# Side-chain replacements in a minibinder against a PqqD family peptide chaperone

The target was an HPr-rel-A system PqqD family peptide chaperone from Undibacterium, possibly a single domain of the protein.

Target sequence: MSHIIKKNPPLSPLWSLASPAQLCIRVWEDDETAVVYDARSGDTHLIEPLGLAILSLLRDEPHNIASINLQLTSLYAPEDHVSIFDLIPTVLRDMHDVGLIVEIPA

Starting binder, 82 residues: KKKYENYVVNVFSFEKKGETINVAVVGDFKKEEVLFFKIEDIEEIKKKVENSDEEEIEELIEELEEEYDLDEDGVSRERYRR

The predicted pose of the binder on its target:
Amino acid sequence: MSHIIKKNPPLSPLWSLASPAQLCIRVWEDDETAVVYDARSGDTHLIEPLGLAILSLLRDEPHNIASINLQLTSLYAPEDHVSIFDLIPTVLRDMHDVGLIVEIPA
Amino acid sequence: KKKYENYVVNVFSFEKKGETINVAVVGDFKKEEVLFFKIEDIEEIKKKVENSDEEEIEELIEELEEEYDLDEDGVSRERYRR
């Protein structure tokens, strides 16, 4: 279940914010949708609530996908867990592809 | 997105519960700052960005800063949590 092109060691990789000082995350009204400005490129990204939740976790410390799943359990009703957890790898890949997060060796 | 030597301007809109929210994000490479505006007339701003050189963009940015009260993070106050 790897969404990463490169081969990784047997341990799950940790995800981290790519450049915390250069990413400006702003949420306008109610923590649902965020706008992220990346000072490195001048790009702006629209981040959906699941992505915002993940970025908020990574702002505090790096996480692998298992710890992301665990932390997000408290944010969603149990009936939503399967659909949310199925989306997390895609959201991580999308944010990685645009340069917001990076893998670091566990 | 339109990129100048000293600035970058992103203008876009998105839908939230049937409401269209229009945003202009201005990066200032000289000051190393970013400003976030929730704007009402996205077509007017997009048109100005498309048709303006850097000096004209500087004037637009000044007009936006005068029209909106920005907080310390450069976000327009009308949309910042009270």

The site lay mainly on target strands, which presented C24, W28, V35, Y37 and L46 alongside the polar R26, T33 and T44. All structures and effects on binding were predicted computationally, not measured. Each round made replacements in the parent sequence, the best binder design up to that point.

## Round 1: N10R and K38W

Binder N10, on strand 1, hydrogen-bonded to target T44 and the G42 backbone, while K38, on strand 3, formed a salt bridge with target E29. With N10R and K38W, predicted binding was far worse, and the parent was retained. No reliable pose emerged. Lost polar contacts or added bulk at either position could have been responsible.

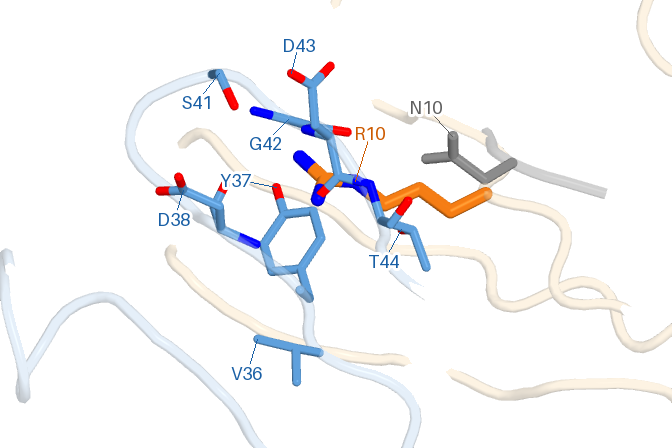
N10R on the earlier pose near target G42 and T44, with the old side chain gray, the new one orange and target residues blue. Here and below, any dashes link polar atoms that lie close in one sampled model; the text counts only contacts that most of the models share.

## Round 2: R79K

Binder R79, on strand 4, had no persistent target contact. As a variant of the parent, R79K was predicted to be about equally effective and was not adopted. Lysine also stayed off the target, consistent with a neutral exchange of positive side chains.

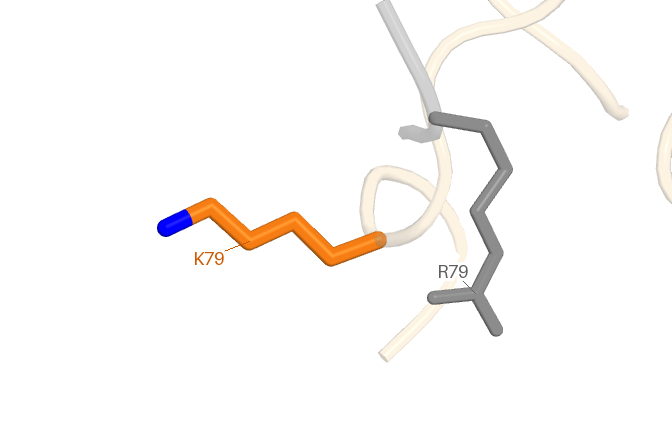
R79K, with the old binder laid onto the new pose and no target residue close enough to draw.

## Round 3: F12L

Binder F12, on strand 1, rested against target V35 and T44. F12L was predicted to bind more tightly and became the parent sequence. Leucine kept T44 and exchanged V35 for L46, although binder K17 lost its salt bridge to target E32. A smaller aliphatic group may have fitted this patch more comfortably than a ring.

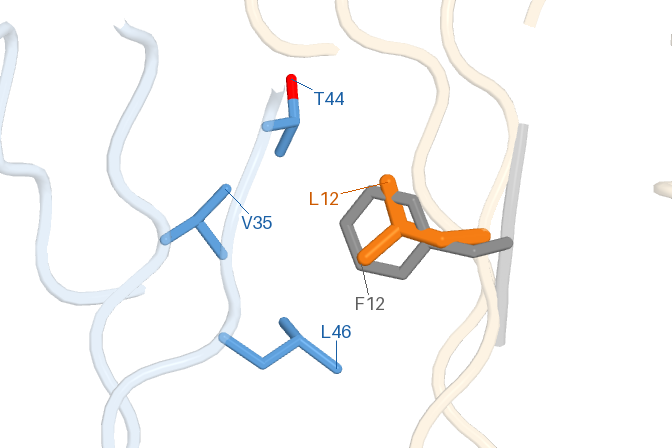
F12L beside target V35, T44 and L46.

## Round 4: F36W

Binder F36, on strand 3, lay against target R26, W28, V35 and Y37. The F36W variant was a far weaker binder in the prediction and was discarded. Tryptophan kept those neighbours and reached target C24, but the pose shifted and binder L12 left target L46. The larger ring probably could not be housed without moving the binder.

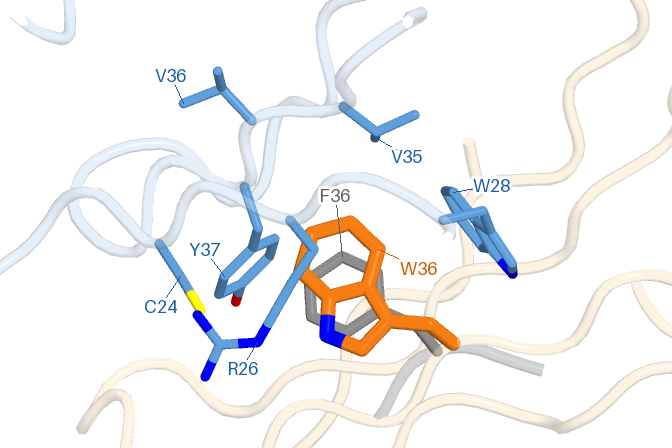
F36W among target C24, R26, W28, V35 and Y37.

## Round 5: V34I

Binder V34, on strand 3, contacted target C24 and Y37. The computed effect of V34I was to weaken binding, so valine stayed. Isoleucine touched the same residues; elsewhere, binder K1 gained a hydrogen bond to the target S41 backbone and L12 lost target L46. The contacts gave no clear explanation, though space here may have been limited.

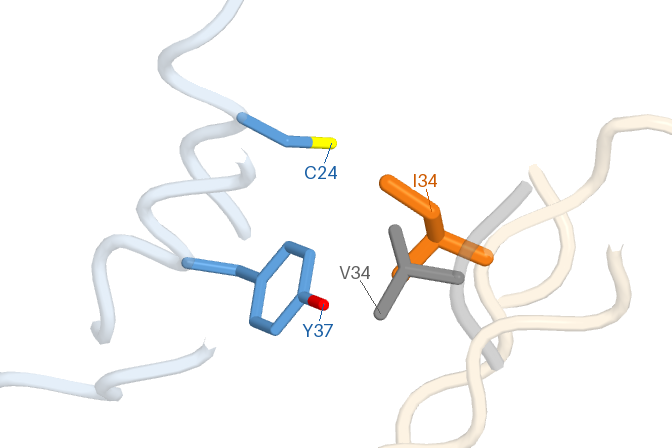
V34I against target C24 and Y37.

## Round 6: F14M and V34W

Binder F14, on strand 1, covered target T33 and L46, and V34 met target C24 and Y37. With F14M and V34W, modelled binding was worse, and neither was kept. Methionine touched target L46 and E48, while tryptophan retained only Y37. The pose moved, separating binder V8 and N10 from target G42. Crowding at position 34 would agree with round 5, but F14M could also have contributed.

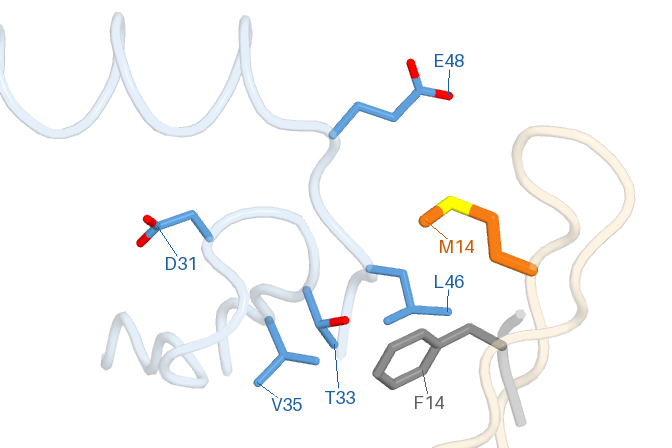
F14M near target T33, L46 and E48.

## Round 7: V25L and F29I

Binder V25, on strand 2, packed against target Y37, which the loop residue F29 only grazed. As a variant of the parent, V25L with F29I was predicted to be weaker and was dropped. Leucine added target T44, isoleucine made no lasting contact, and binder V8 lost target Y37. The longer leucine may have disturbed neighbouring packing, although the replacements were not separated.

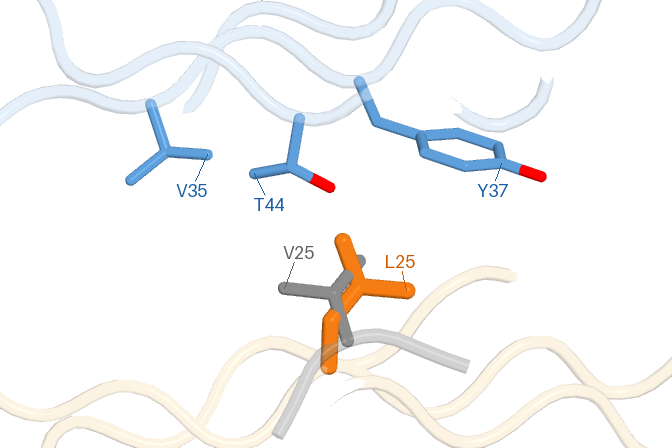
V25L near target V35, Y37 and T44.

## Round 8: F14K and K38V

Binder F14 contacted target T33 and L46, and K38 now leaned on target W28. F14K with K38V was predicted to bind far more loosely, leaving the parent in place. The complex had no dependable pose. A charge on the largely nonpolar patch under position 14 was a plausible cause, but K38V could not be excluded.

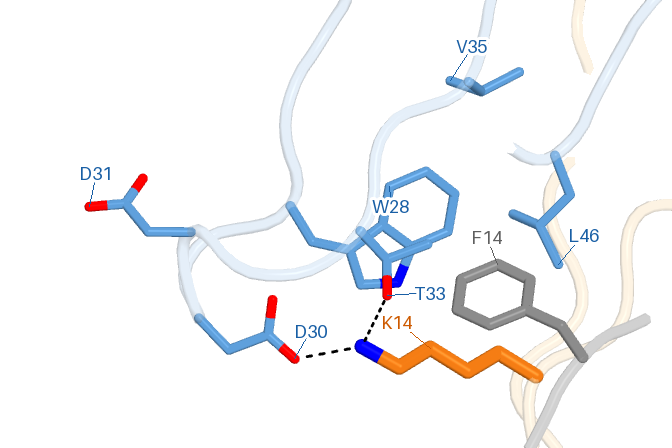
F14K near target W28, T33 and L46.

## Round 9: F37E and E78P

Binder F37, on strand 3, brushed target W28, whereas E78, on strand 4, had no stable target contact. The F37E and E78P variant was a far weaker predicted binder and was rejected. No pose could be assigned with confidence. Either replacement might have disturbed the binder's fold, since glutamate removed a hydrophobic ring and proline lacks the backbone NH used in strand pairing.

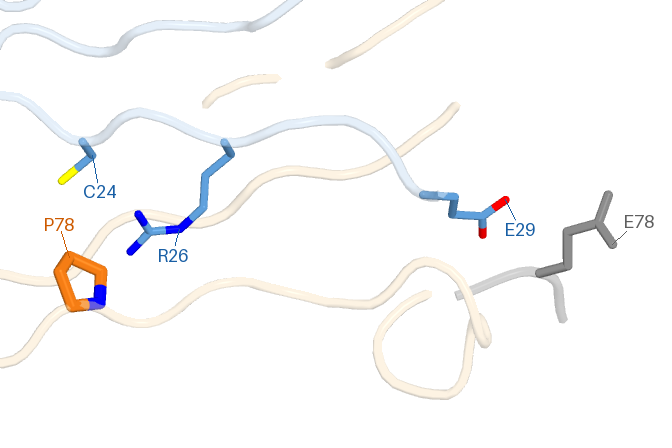
E78P laid onto the earlier pose near target C24, R26 and E29.

## Round 10: E78Q and Y80F

Neither E78 nor Y80, both on binder strand 4, engaged the target consistently. The predicted effect of E78Q with Y80F was to strengthen binding, and both entered the parent sequence. Glutamine packed against target C24 and hydrogen-bonded to the I25 backbone, while phenylalanine settled on target C24, Y37 and A39. Strand 4 thus joined the interface, perhaps because a neutral amide, unlike a charged carboxylate, can donate a hydrogen bond to a backbone carbonyl.

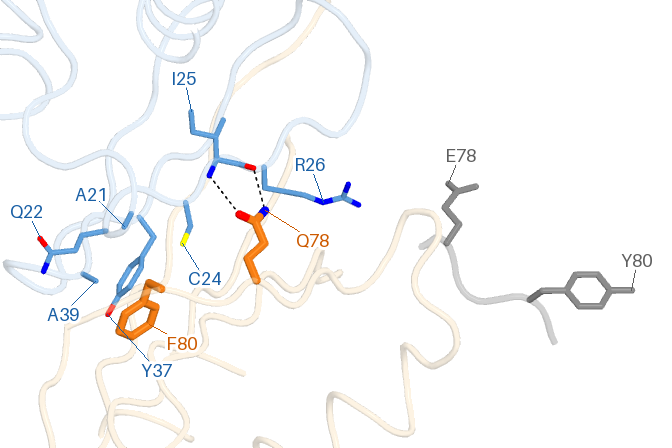
Y80F and E78Q near target C24, I25, Y37 and A39, with the old binder laid onto the new pose.

## Round 11: V25E and F80W

Binder V25 touched target Y37, as did F80, which also covered target C24 and A39. With V25E and F80W, computed binding was far worse, and the parent stood. No credible pose was obtained. Burying a charge beside target Y37, enlarging the ring at position 80, or both may have disrupted the fit.

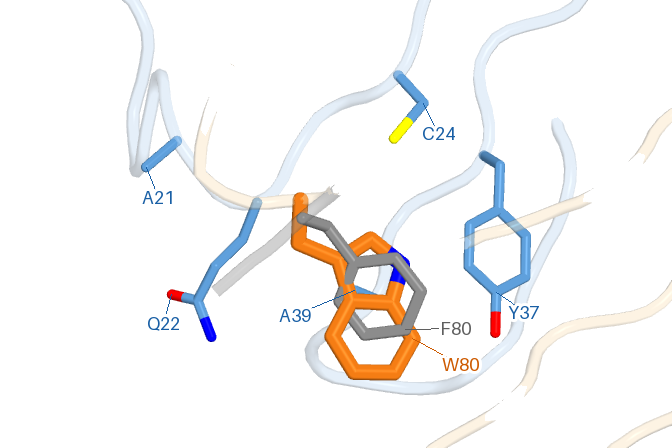
F80W near target C24, Y37 and A39.

## Round 12: F80Y

F80Y restored the original tyrosine where binder F80 met target C24, Y37 and A39. As a variant of the parent, it was predicted to bind about equally well, and phenylalanine was retained. Tyrosine made the same contacts. The hydroxyl therefore seemed tolerated, suggesting that E78Q supplied most of the gain in round 10.

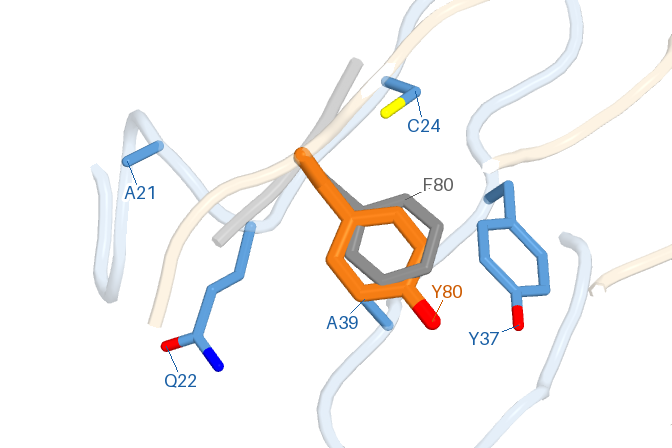
F80Y against target C24, Y37 and A39.

## Round 13: G27A and S52A

Binder G27, on strand 2, lay just within reach of target Y37, and the loop residue S52 had no regular target contact. G27A with S52A was predicted to bind more loosely and was set aside. A27 packed against target Y37 while binder V8 lost that contact, and A52 remained off the interface. The added methyl at position 27 may have displaced better packing, though an indirect effect of S52A remained possible.

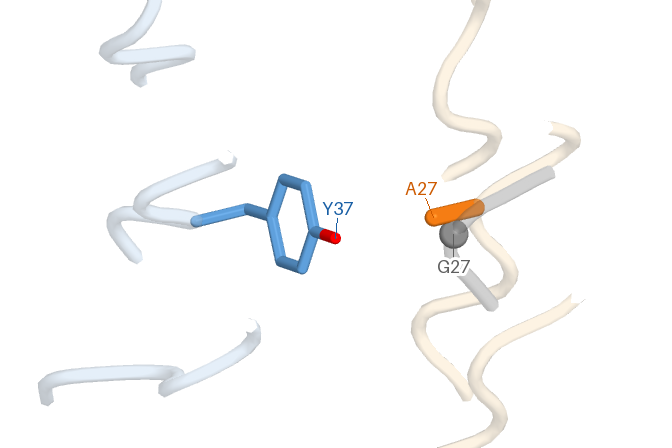
G27A beside target Y37.

## Round 14: K38E and R82K

Binder K38 lay against target W28, and the terminal R82 skimmed target Q22. The K38E and R82K variant was a stronger predicted binder and became the parent sequence. Glutamate formed a salt bridge with target R26 and a hydrogen bond with W28, whereas K82 stayed marginal. Binder S76 also hydrogen-bonded to target R26, and F14 took up packing on target W28 as F36 lost it. Charge complementarity was the likely explanation, although K38E was not tested alone.

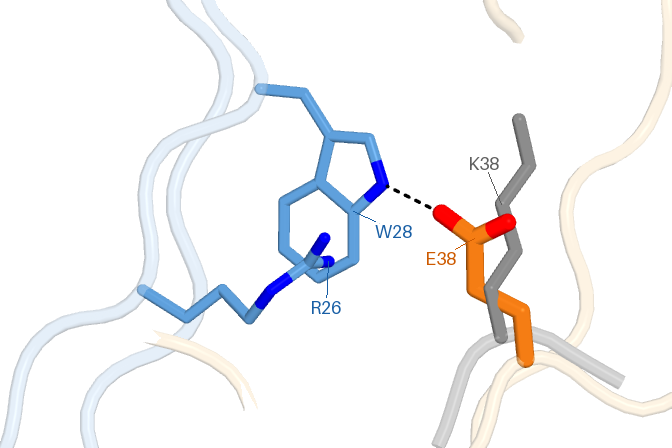
K38E beside target R26 and W28.

## Round 15: F36V and Q78N

Binder F36 contacted target C24, R26, V35 and Y37, while Q78 met target C24 and the I25 backbone. The modelled effect of F36V with Q78N was to weaken binding greatly, so neither was kept. Valine held only target R26 and V35, asparagine lost steady contact, and the pose shifted, pulling binder F80 off target C24 and Y37. Both side chains may have been too short. With round 4, this suggested that position 36 suited phenylalanine's size.

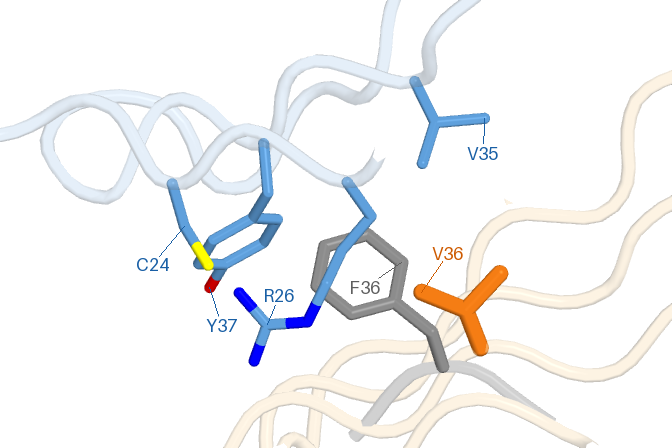
F36V among target C24, R26, V35 and Y37.

## Round 16: V25F and R81L

Binder V25 now contacted target Y37 and T44. R81, in the terminal loop, packed against target A21 and made hydrogen bonds involving backbone atoms with A21 and Q22. With V25F and R81L, predicted binding was far worse, and the parent was unchanged. No trustworthy pose resulted. Every larger residue at position 25 had accompanied a loss, hinting at restricted space, but always alongside another replacement.

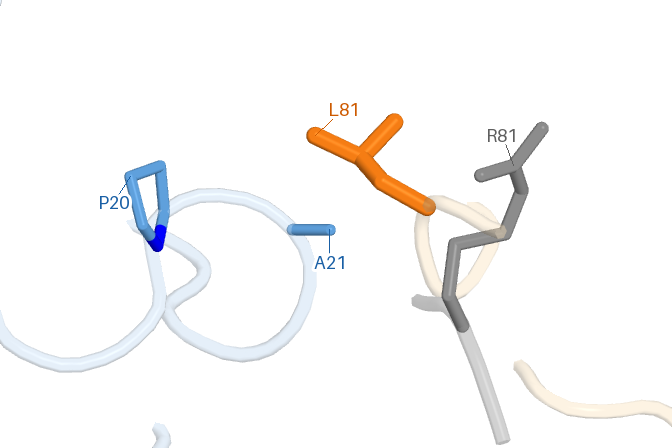
R81L laid onto the earlier pose near target P20 and A21.

## Round 17: G27A and E38K

Binder G27 lightly touched target Y37, and E38 made polar contacts with target R26 and W28. As a variant of the parent, G27A with E38K was predicted to be weaker and was not adopted. Lysine packed against W28 without the salt bridge or hydrogen bond. Alanine again met target Y37 as binder V8 lost it. Either change could have accounted for the decline.

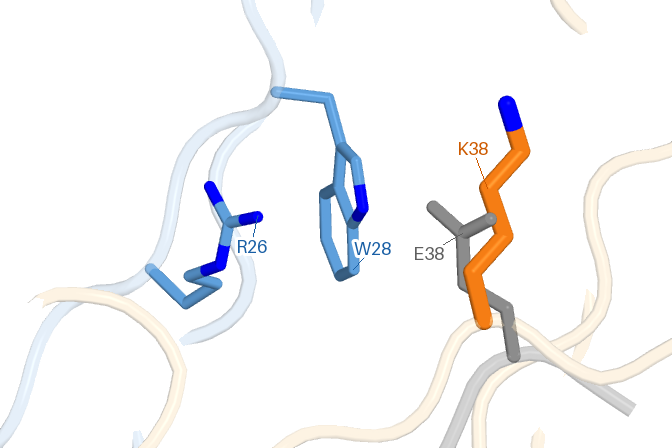
E38K beside target R26 and W28.

## Round 18: E38L and F80K

Binder E38 paired with target R26 and W28, and F80 covered target C24, Y37 and A39. E38L with F80K was predicted to bind more loosely and was discarded. Leucine lay against target W28 and T33, lysine found no steady partner, and the pose changed. Losing the salt bridge and the aromatic packing may both have mattered.

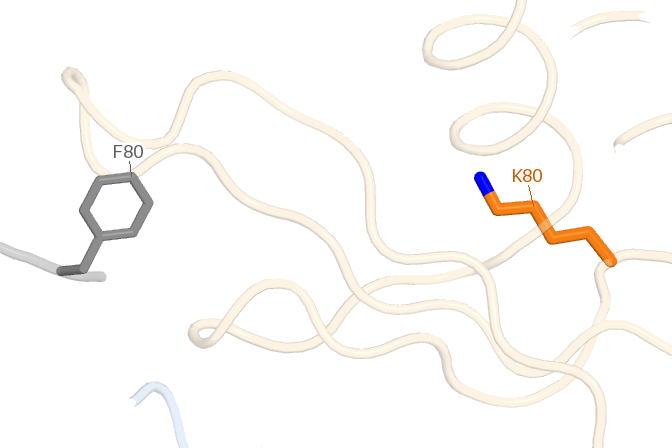
F80K, with the old binder laid onto the new pose and no target residue close enough to draw.

## Final design

The best design came from round 14 and carried F12L, K38E, E78Q, Y80F and R82K. It was predicted to bind far better than the starting binder, with a confidently modelled interface.

Final sequence: KKKYENYVVNVLSFEKKGETINVAVVGDFKKEEVLFFEIEDIEEIKKKVENSDEEEIEELIEELEEEYDLDEDGVSRQRFRK

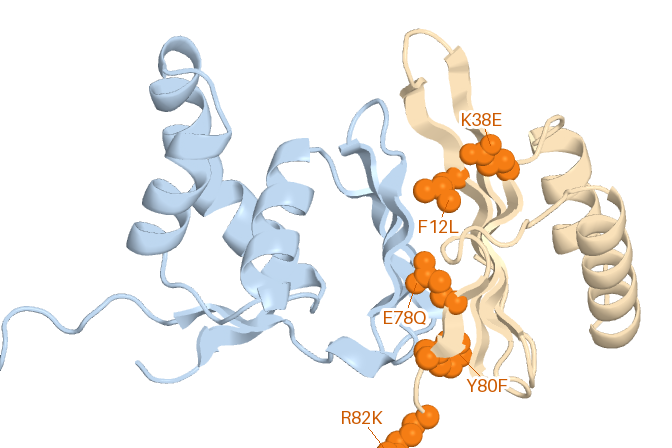
The final complex, with the target pale blue, the binder pale orange and side chains differing from the start as orange spheres.

## What the predictions favored

The predictions favored closely fitted nonpolar packing around target C24, V35 and Y37: phenylalanine at binder position 36, valines at 25 and 34, glycine at 27, and phenylalanine or tyrosine at 80. Leucine was preferred to phenylalanine at 12, beside target T44, while binder F14 covered target W28, T33 and L46.

Around this core, the best model placed glutamate at binder position 38 against target R26 and W28, glutamine at 78 against the target I25 backbone, and asparagine at 10 against target G42 and T44. Binder R81 held the edge at target A21 and Q22.

The clearest features to avoid were extra bulk at binder positions 34 and 36, where single replacements lowered predicted binding. Paired replacements argued less firmly against enlarging 25 or 27, shortening 36 or 78, placing charges at 14, 25 or 80, and putting proline in strand 4. Added contacts did not by themselves improve predicted binding, and they often came at the expense of packing elsewhere.